Designing a minibinder against a DUF4176 protein

The target is a DUF4176 domain-containing protein from an unclassified Bifidobacterium.

Target sequence: MFRTDEWLPIGSVVHVEDTNRLLMIAGAMQRDEATGKLWDYMGYPYPEGSTDPLKGVLFNKSGVDGVYSIGYLPAEGLNYLQMLKENEPEYLKAKEQAGSGADSVPADDGDEPAGDGGEA

Starting binder sequence: SKEEAIESKEIYAITNRLLRELGNGKITADQAIDEFIRLVKEQFPDISELDFQSYLAPFKILVEIVKLAKKADQ

A model of the two together, with the target as the first chain:
């Protein structure tokens, strides 16, 4: 069963709606500085990763339609996910205030690794 | 590792405590960051710069999140 409502570990490899590349999750609770919007995840194209000039792709849990690998999750990884979960109520309030939920459109077709989290 | 698990648990406890104080209006965002730096370096004086920044960066993100969440409550 695929559960999109829980935080995936950093390093997880996923597919996101309307993208043509797998993404490796590299960050959680990410802010797009251009727009101020909050996004559940930032990921880099898999397998190239954070290769200059590739940029991270911002996306939400609701956009994840496939999980191909779960990131390495030792006890310190669990501690990080628990810290995210403990702050999730405040995160959801902040996300609604910042307006990111209404515009959850993932990055384009993978010719450009640009994030589109700045889209209003 | 077991040492990394203990360290992260302690540092995230500091994180959660300071975020609560920020949310309750007991401290400002700048004070929360200053106190985080002081407490982490006091409790883990040999922490590497990479490890320190790896804890500080998520904390700073959460400080901004709490600030936005406080505005939503007004």
């Amino acid at each position: 069963m695929f559960r999109t409502d829980e935080w995936l570990p950093i390093g997880s490899v996923v597919h996101v709606e309307d993208t043509n590349r797998l993404l490796m999750i590299a960050g959680a609770m990410q802010r797009d500085e251009a727009t101020g919007k909050l996004w559940d995840y930032m990921g880099y194209p898999y397998p190239e990763g954070s290769t200059d000039p590739l940029k991270g792709v911002l996306f939400n849990k609701s956009g994840v339609d496939g999980v191909y690998s779960i990131g390495y999750l030792p006890a310190e990884g669990l501690n990080y996910l628990q810290m995210l979960k403990e702050n999730e109520p405040e995160y959801l309030k902040a996300k609604e205030q910042a307006g990111s939920g209404a515009d959850s459109v993932p990055a384009d077709d993978g010719d450009e690794p640009a994030g589109d989290g700045g889209e209003a | 590792s077991k040492e990394e698990a203990i360290e992260s648990k302690e540092i995230y406890a500091i994180t959660n405590r300071l975020l609560r104080e920020l949310g309750n209006g007991k401290i400002t965002a700048d004070q929360a960051i200053d106190e985080f730096i002081r407490l982490v370096k006091e409790q883990f004086p040999d922490i590497s710069e990479l490890d320190f920044q790896s804890y500080l960066a998520p904390f700073k993100i959460l400080v901004e999140i709490v600030k936005l969440a406080k505005k939503a409550d007004q």

All structures and effects on binding described here are computed predictions, not laboratory measurements.

What happens when the starting binder, the first template, changes S to W at position 1, A to I at position 5 and A to Q at position 72? The design is predicted to bind far more weakly. Binder S1 and A5 originally make backbone hydrogen bonds to target E76 and N79. The new design cannot be placed reliably, so its contacts are unknown.

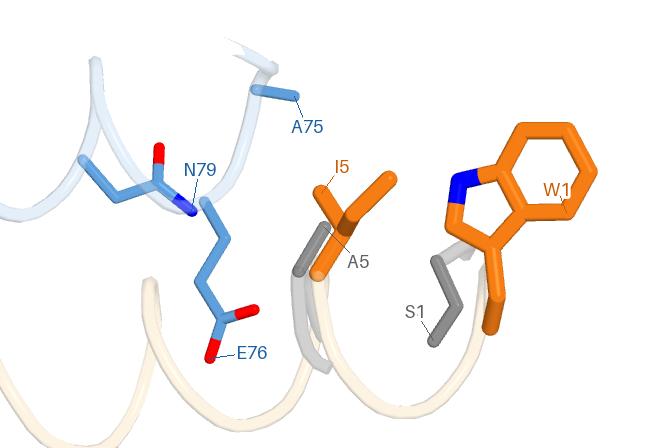
S to W at position 1 and A to I at position 5 near target A75, E76 and N79, with old side chains gray, new ones orange and target residues blue. Here and below, any dashes link polar atoms that lie close in one sampled model; the text follows the consensus of the predictions, so the two can differ.

What about A to V at position 5 and R to K at position 20? This design is far inferior by the score. Binder V5 keeps the backbone bond to target N79 and adds contact with A75 and E76, while binder position 20 stays off the interface. The contacts do not explain the loss.

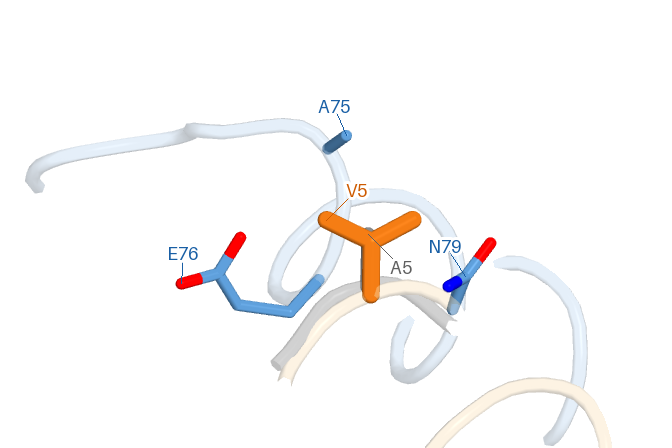
A to V at position 5, beside target A75, E76 and N79.

How do L to Y at position 19, L to A at position 62 and K to R at position 71 fare? Predicted binding is much weaker, with no dependable placement. Binder L62 rests against target M83 and N87 in the template, so alanine may leave a gap, though its effect is not isolated.

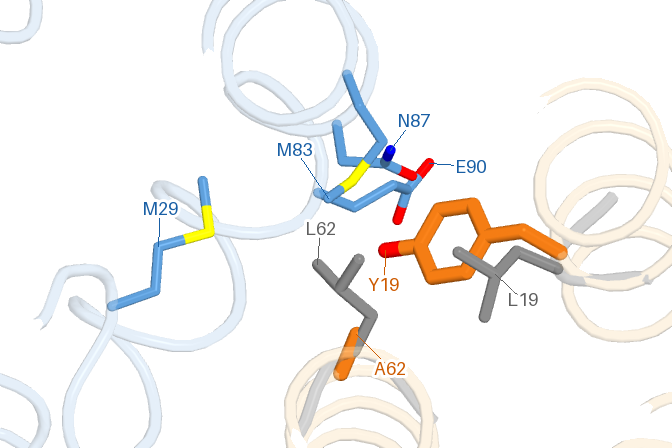
L to A at position 62 and L to Y at position 19, overlaid on the template pose near target M83 and N87.

What follows from T to I at position 15 and L to E at position 68? The design is inferior by the score. Both positions keep their target partners, M83 and A94. Binder E68 adds a salt bridge to target R31, and binder V66 meets target E90, so the contacts offer no clear cause.

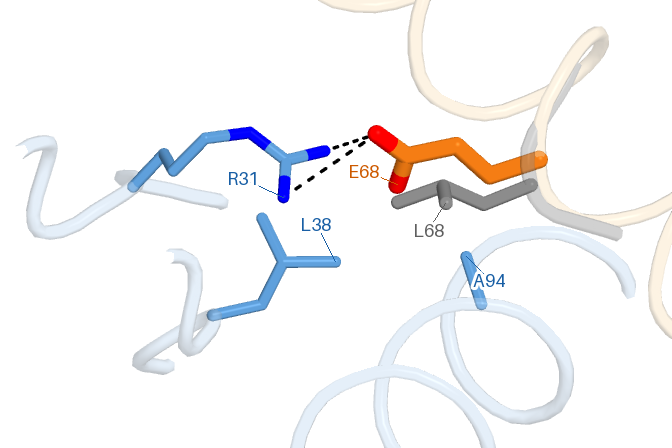
L to E at position 68, with target R31, L38 and A94.

What if the replacements are R to S at position 20 and I to E at position 65? Far weaker binding is predicted, and the complex is uncertain. Binder R20 has no lasting target contact, whereas I65 lies against target M29 and Y91. Burying a charge against these largely nonpolar side chains is the likelier problem.

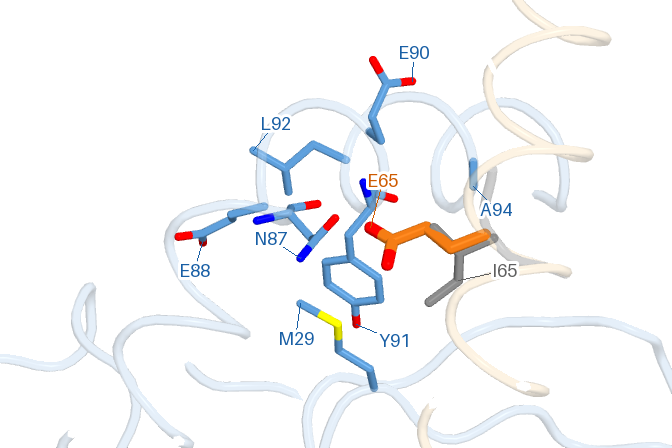
I to E at position 65, overlaid on the template pose near target M29 and Y91.

How does the template respond to K to R at position 9, N to D at position 16 and A to Q at position 69? The result is far inferior by the score and has no reliable placement. Binder N16 hydrogen-bonds to target E86 and N87, and aspartate may repel E86. Glutamine may also crowd target E90 and K93, where binder A69 fits.

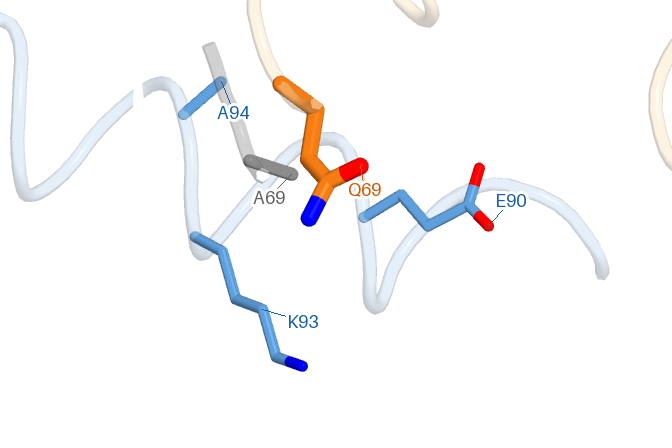
A to Q at position 69, beside target E90, K93 and A94.

What comes of K to R at position 2, L to A at position 19 and I to N at position 61? The design is predicted to bind more tightly and becomes the template. Binder I61 only grazes target M29 and Q30, but the N61 amide hydrogen-bonds to the M29 backbone. This plausibly drives the gain, since the other replacements add no contacts and binder L62 loses touch with target M83.

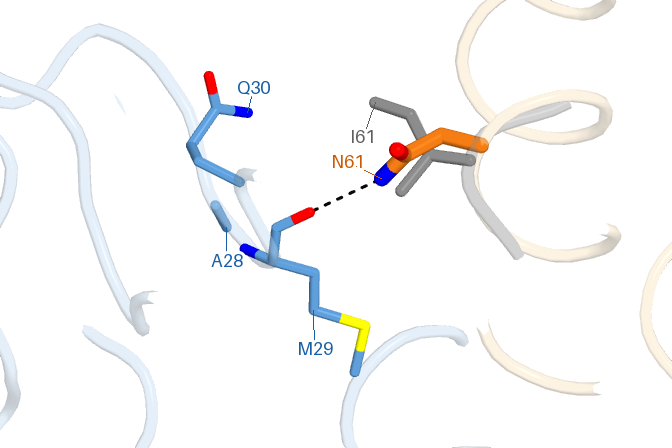
I to N at position 61, with target A28, M29 and Q30.

Where do E to D at position 4, N to A at position 16 and L to V at position 62 lead? They give much weaker predicted binding. Binder A16 cannot keep the side-chain hydrogen bond to target N87, a likely cost, and binder S1 loses its bond to target E76. Binder D4 still faces the like charge of E76, while binder V62 still meets N87.

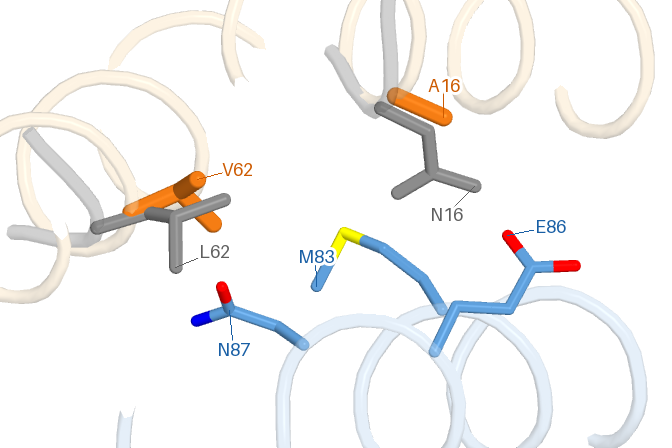
N to A at position 16 and L to V at position 62, near target M83, E86 and N87.

What is the effect of P to I at position 58, N to I at position 61 and L to E at position 68? By the score this design is far inferior, and its position on the target is unresolved. Isoleucine cannot make binder N61's hydrogen bond to target M29, which may contribute.

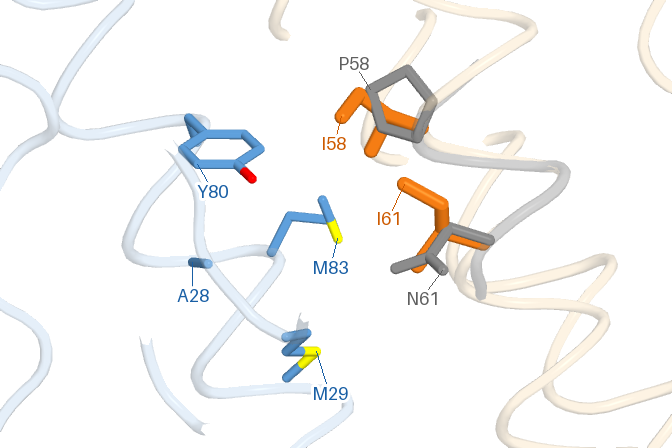
N to I at position 61 and P to I at position 58, overlaid on the template pose near target M29 and Y80.

And K to T at position 9, N to V at position 16 and D to Q at position 73? Binding is expected to be far weaker, and no trustworthy complex emerges. The binder gives up the amide that bonds to target N87 and the charge that pairs with target K93. Either loss could matter.

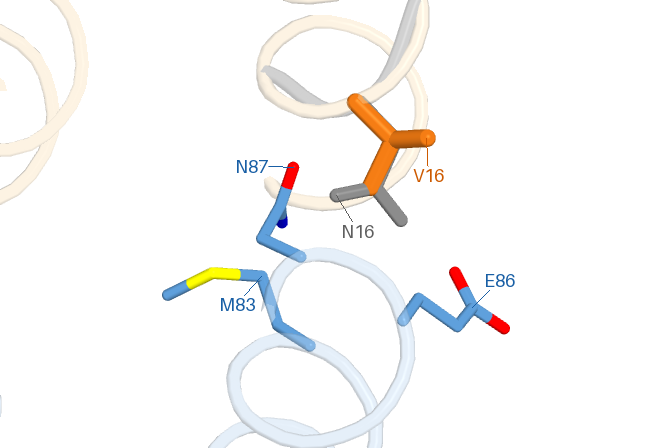
N to V at position 16, beside target M83, E86 and N87.

What do S to L at position 8, Y to M at position 12 and E to Q at position 64 do? They make the design far inferior by the score, with no settled placement. In the template, binder S8 hydrogen-bonds to target N79, and binder Y12 spans target N79, Y80 and M83. Removing that hydroxyl and broad ring probably undermines this patch.

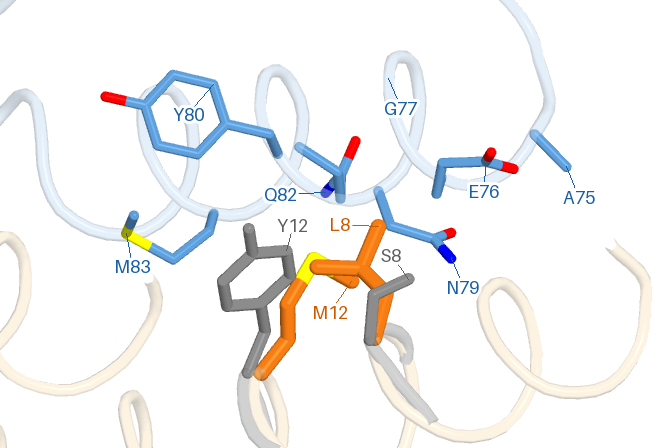
Y to M at position 12 and S to L at position 8, overlaid on the template pose near target N79, Y80 and M83.

How about E to R at position 4 and P to I at position 58? Tighter binding is predicted, and this design becomes the template. Binder R4 lies against target E76, replacing a close pairing of negative charges. Binder I58 reaches target Y80, which the template's proline no longer contacts steadily. Relieved repulsion and nonpolar packing may both help.

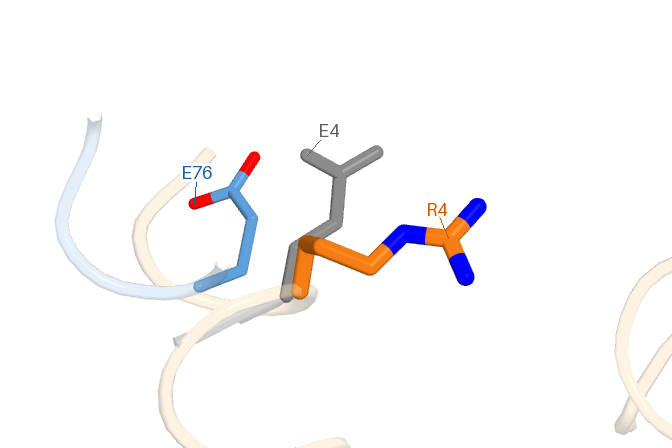
E to R at position 4, beside target E76.

What results from N to V at position 61, L to N at position 62 and L to V at position 68? The design is predicted to bind much more weakly and cannot be positioned with confidence. Valine cannot reproduce binder N61's hydrogen bonds to target M29 and R31. The leucine replacements may also loosen packing against target N87, L38 and A94.

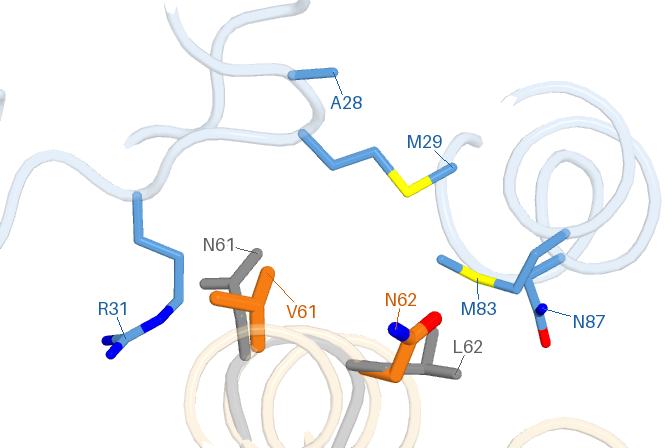
N to V at position 61 and L to N at position 62, overlaid on the template pose near target M29, R31 and N87.

What happens with R to K at position 4, L to V at position 62 and A to L at position 69? This combination is far inferior by the score. Binder K4 and V62 only brush the target, while L69 retains target E90, K93 and A94. Binder T15, L68 and K71 lose contact with target M83, A94 and Q97, respectively, suggesting a shifted fit.

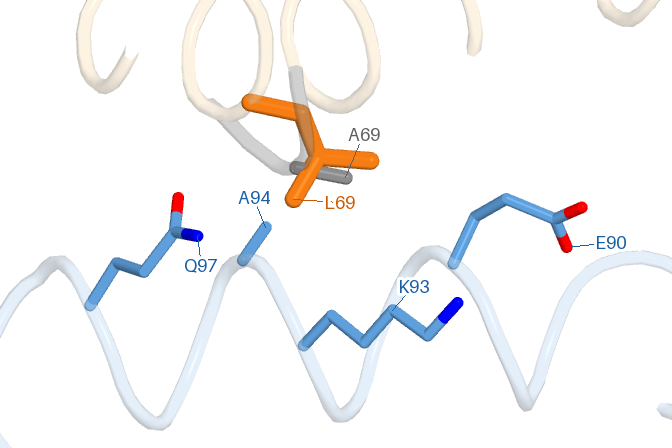
A to L at position 69, with target E90, K93, A94 and Q97.

How do E to Q at position 7, G to A at position 23 and L to E at position 68 compare? The design is superior by the score and becomes the template. Binder E68 leaves target L38, keeps A94 and reaches Q97 and A98, while binder R4 gains a salt bridge to target E76. Binder Q7 stays off the interface, and A23, which skims target E90, may steady its own helix. E68 also appears in inferior designs, so it cannot take the credit alone.

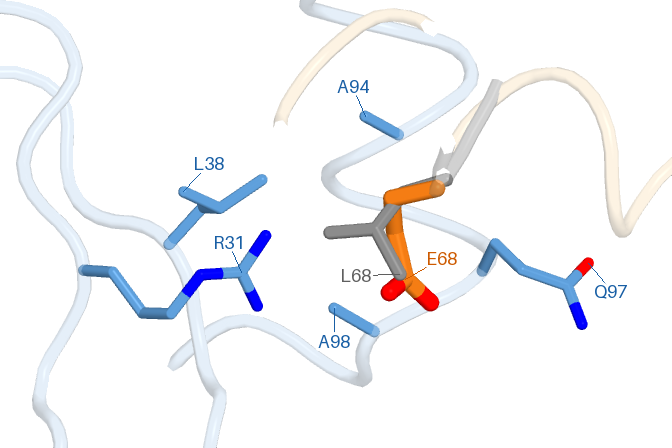
L to E at position 68, with target L38, A94, Q97 and A98.

What about S to Q at position 8, Y to W at position 12 and E to A at position 68? Predicted binding is far weaker. Binder Q8 and W12 keep their target partners, and Q8 adds a bond to the target E76 backbone. Binder A68 retains only target A94, and binder R4 and K71 lose packing against target E76 and Q97. These losses may outweigh the gains, which include binder A72 meeting Q97.

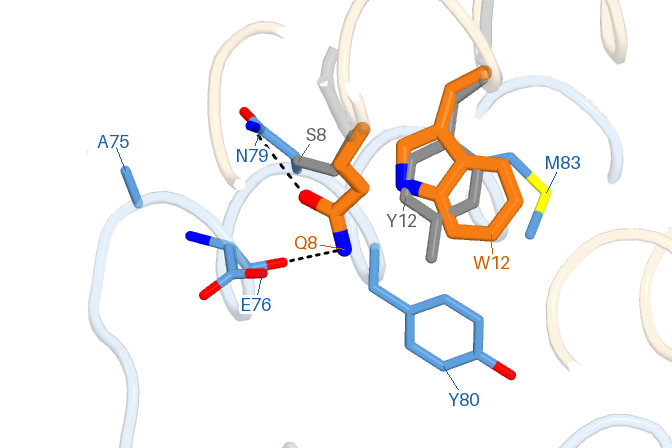
Y to W at position 12 and S to Q at position 8, near target E76, N79, Y80 and M83.

Which design is best overall? It is the last template, far superior to the start by the score, with a confidently predicted interface. Its replacements give the binder R2, R4, Q7, A19, A23, I58, N61 and E68.

Final binder sequence: SRERAIQSKEIYAITNRLARELANGKITADQAIDEFIRLVKEQFPDISELDFQSYLAIFKNLVEIVKEAKKADQ

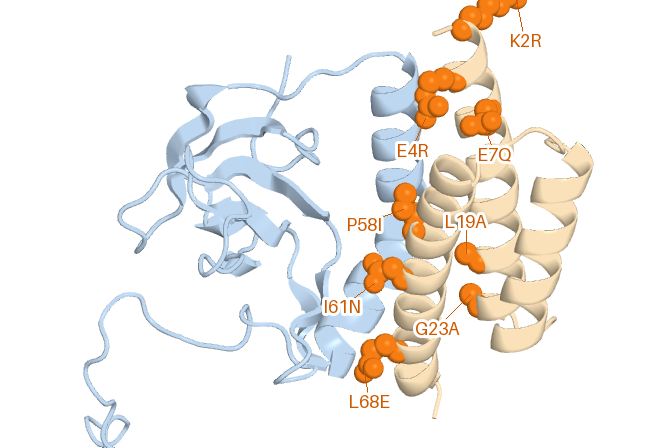
The final complex, with the target pale blue, the binder pale orange and side chains that differ from the start as orange spheres.

What does this target want from a binder? On the binder's first helix, the predictions favor arginine at position 4 opposite target E76, compact hydrogen-bonding side chains at 8 and 16 for target N79 and N87, and tyrosine at 12 across target Y80 and M83. On the third helix, they favor nonpolar I58, L62 and I65 against target Y80, N87, M29 and Y91, an amide at 61 for the target M29 backbone, and a small residue at 69. The value of glutamate at 68 seems to depend on the accompanying replacements.

What should a binder avoid? The predictions disfavor designs with an acid at position 4, a charge at 65, a shortened side chain at 62, extra bulk at 5 or 69, or no amide at 16 or 61. Because every design combines replacements, each of these preferences remains an inference.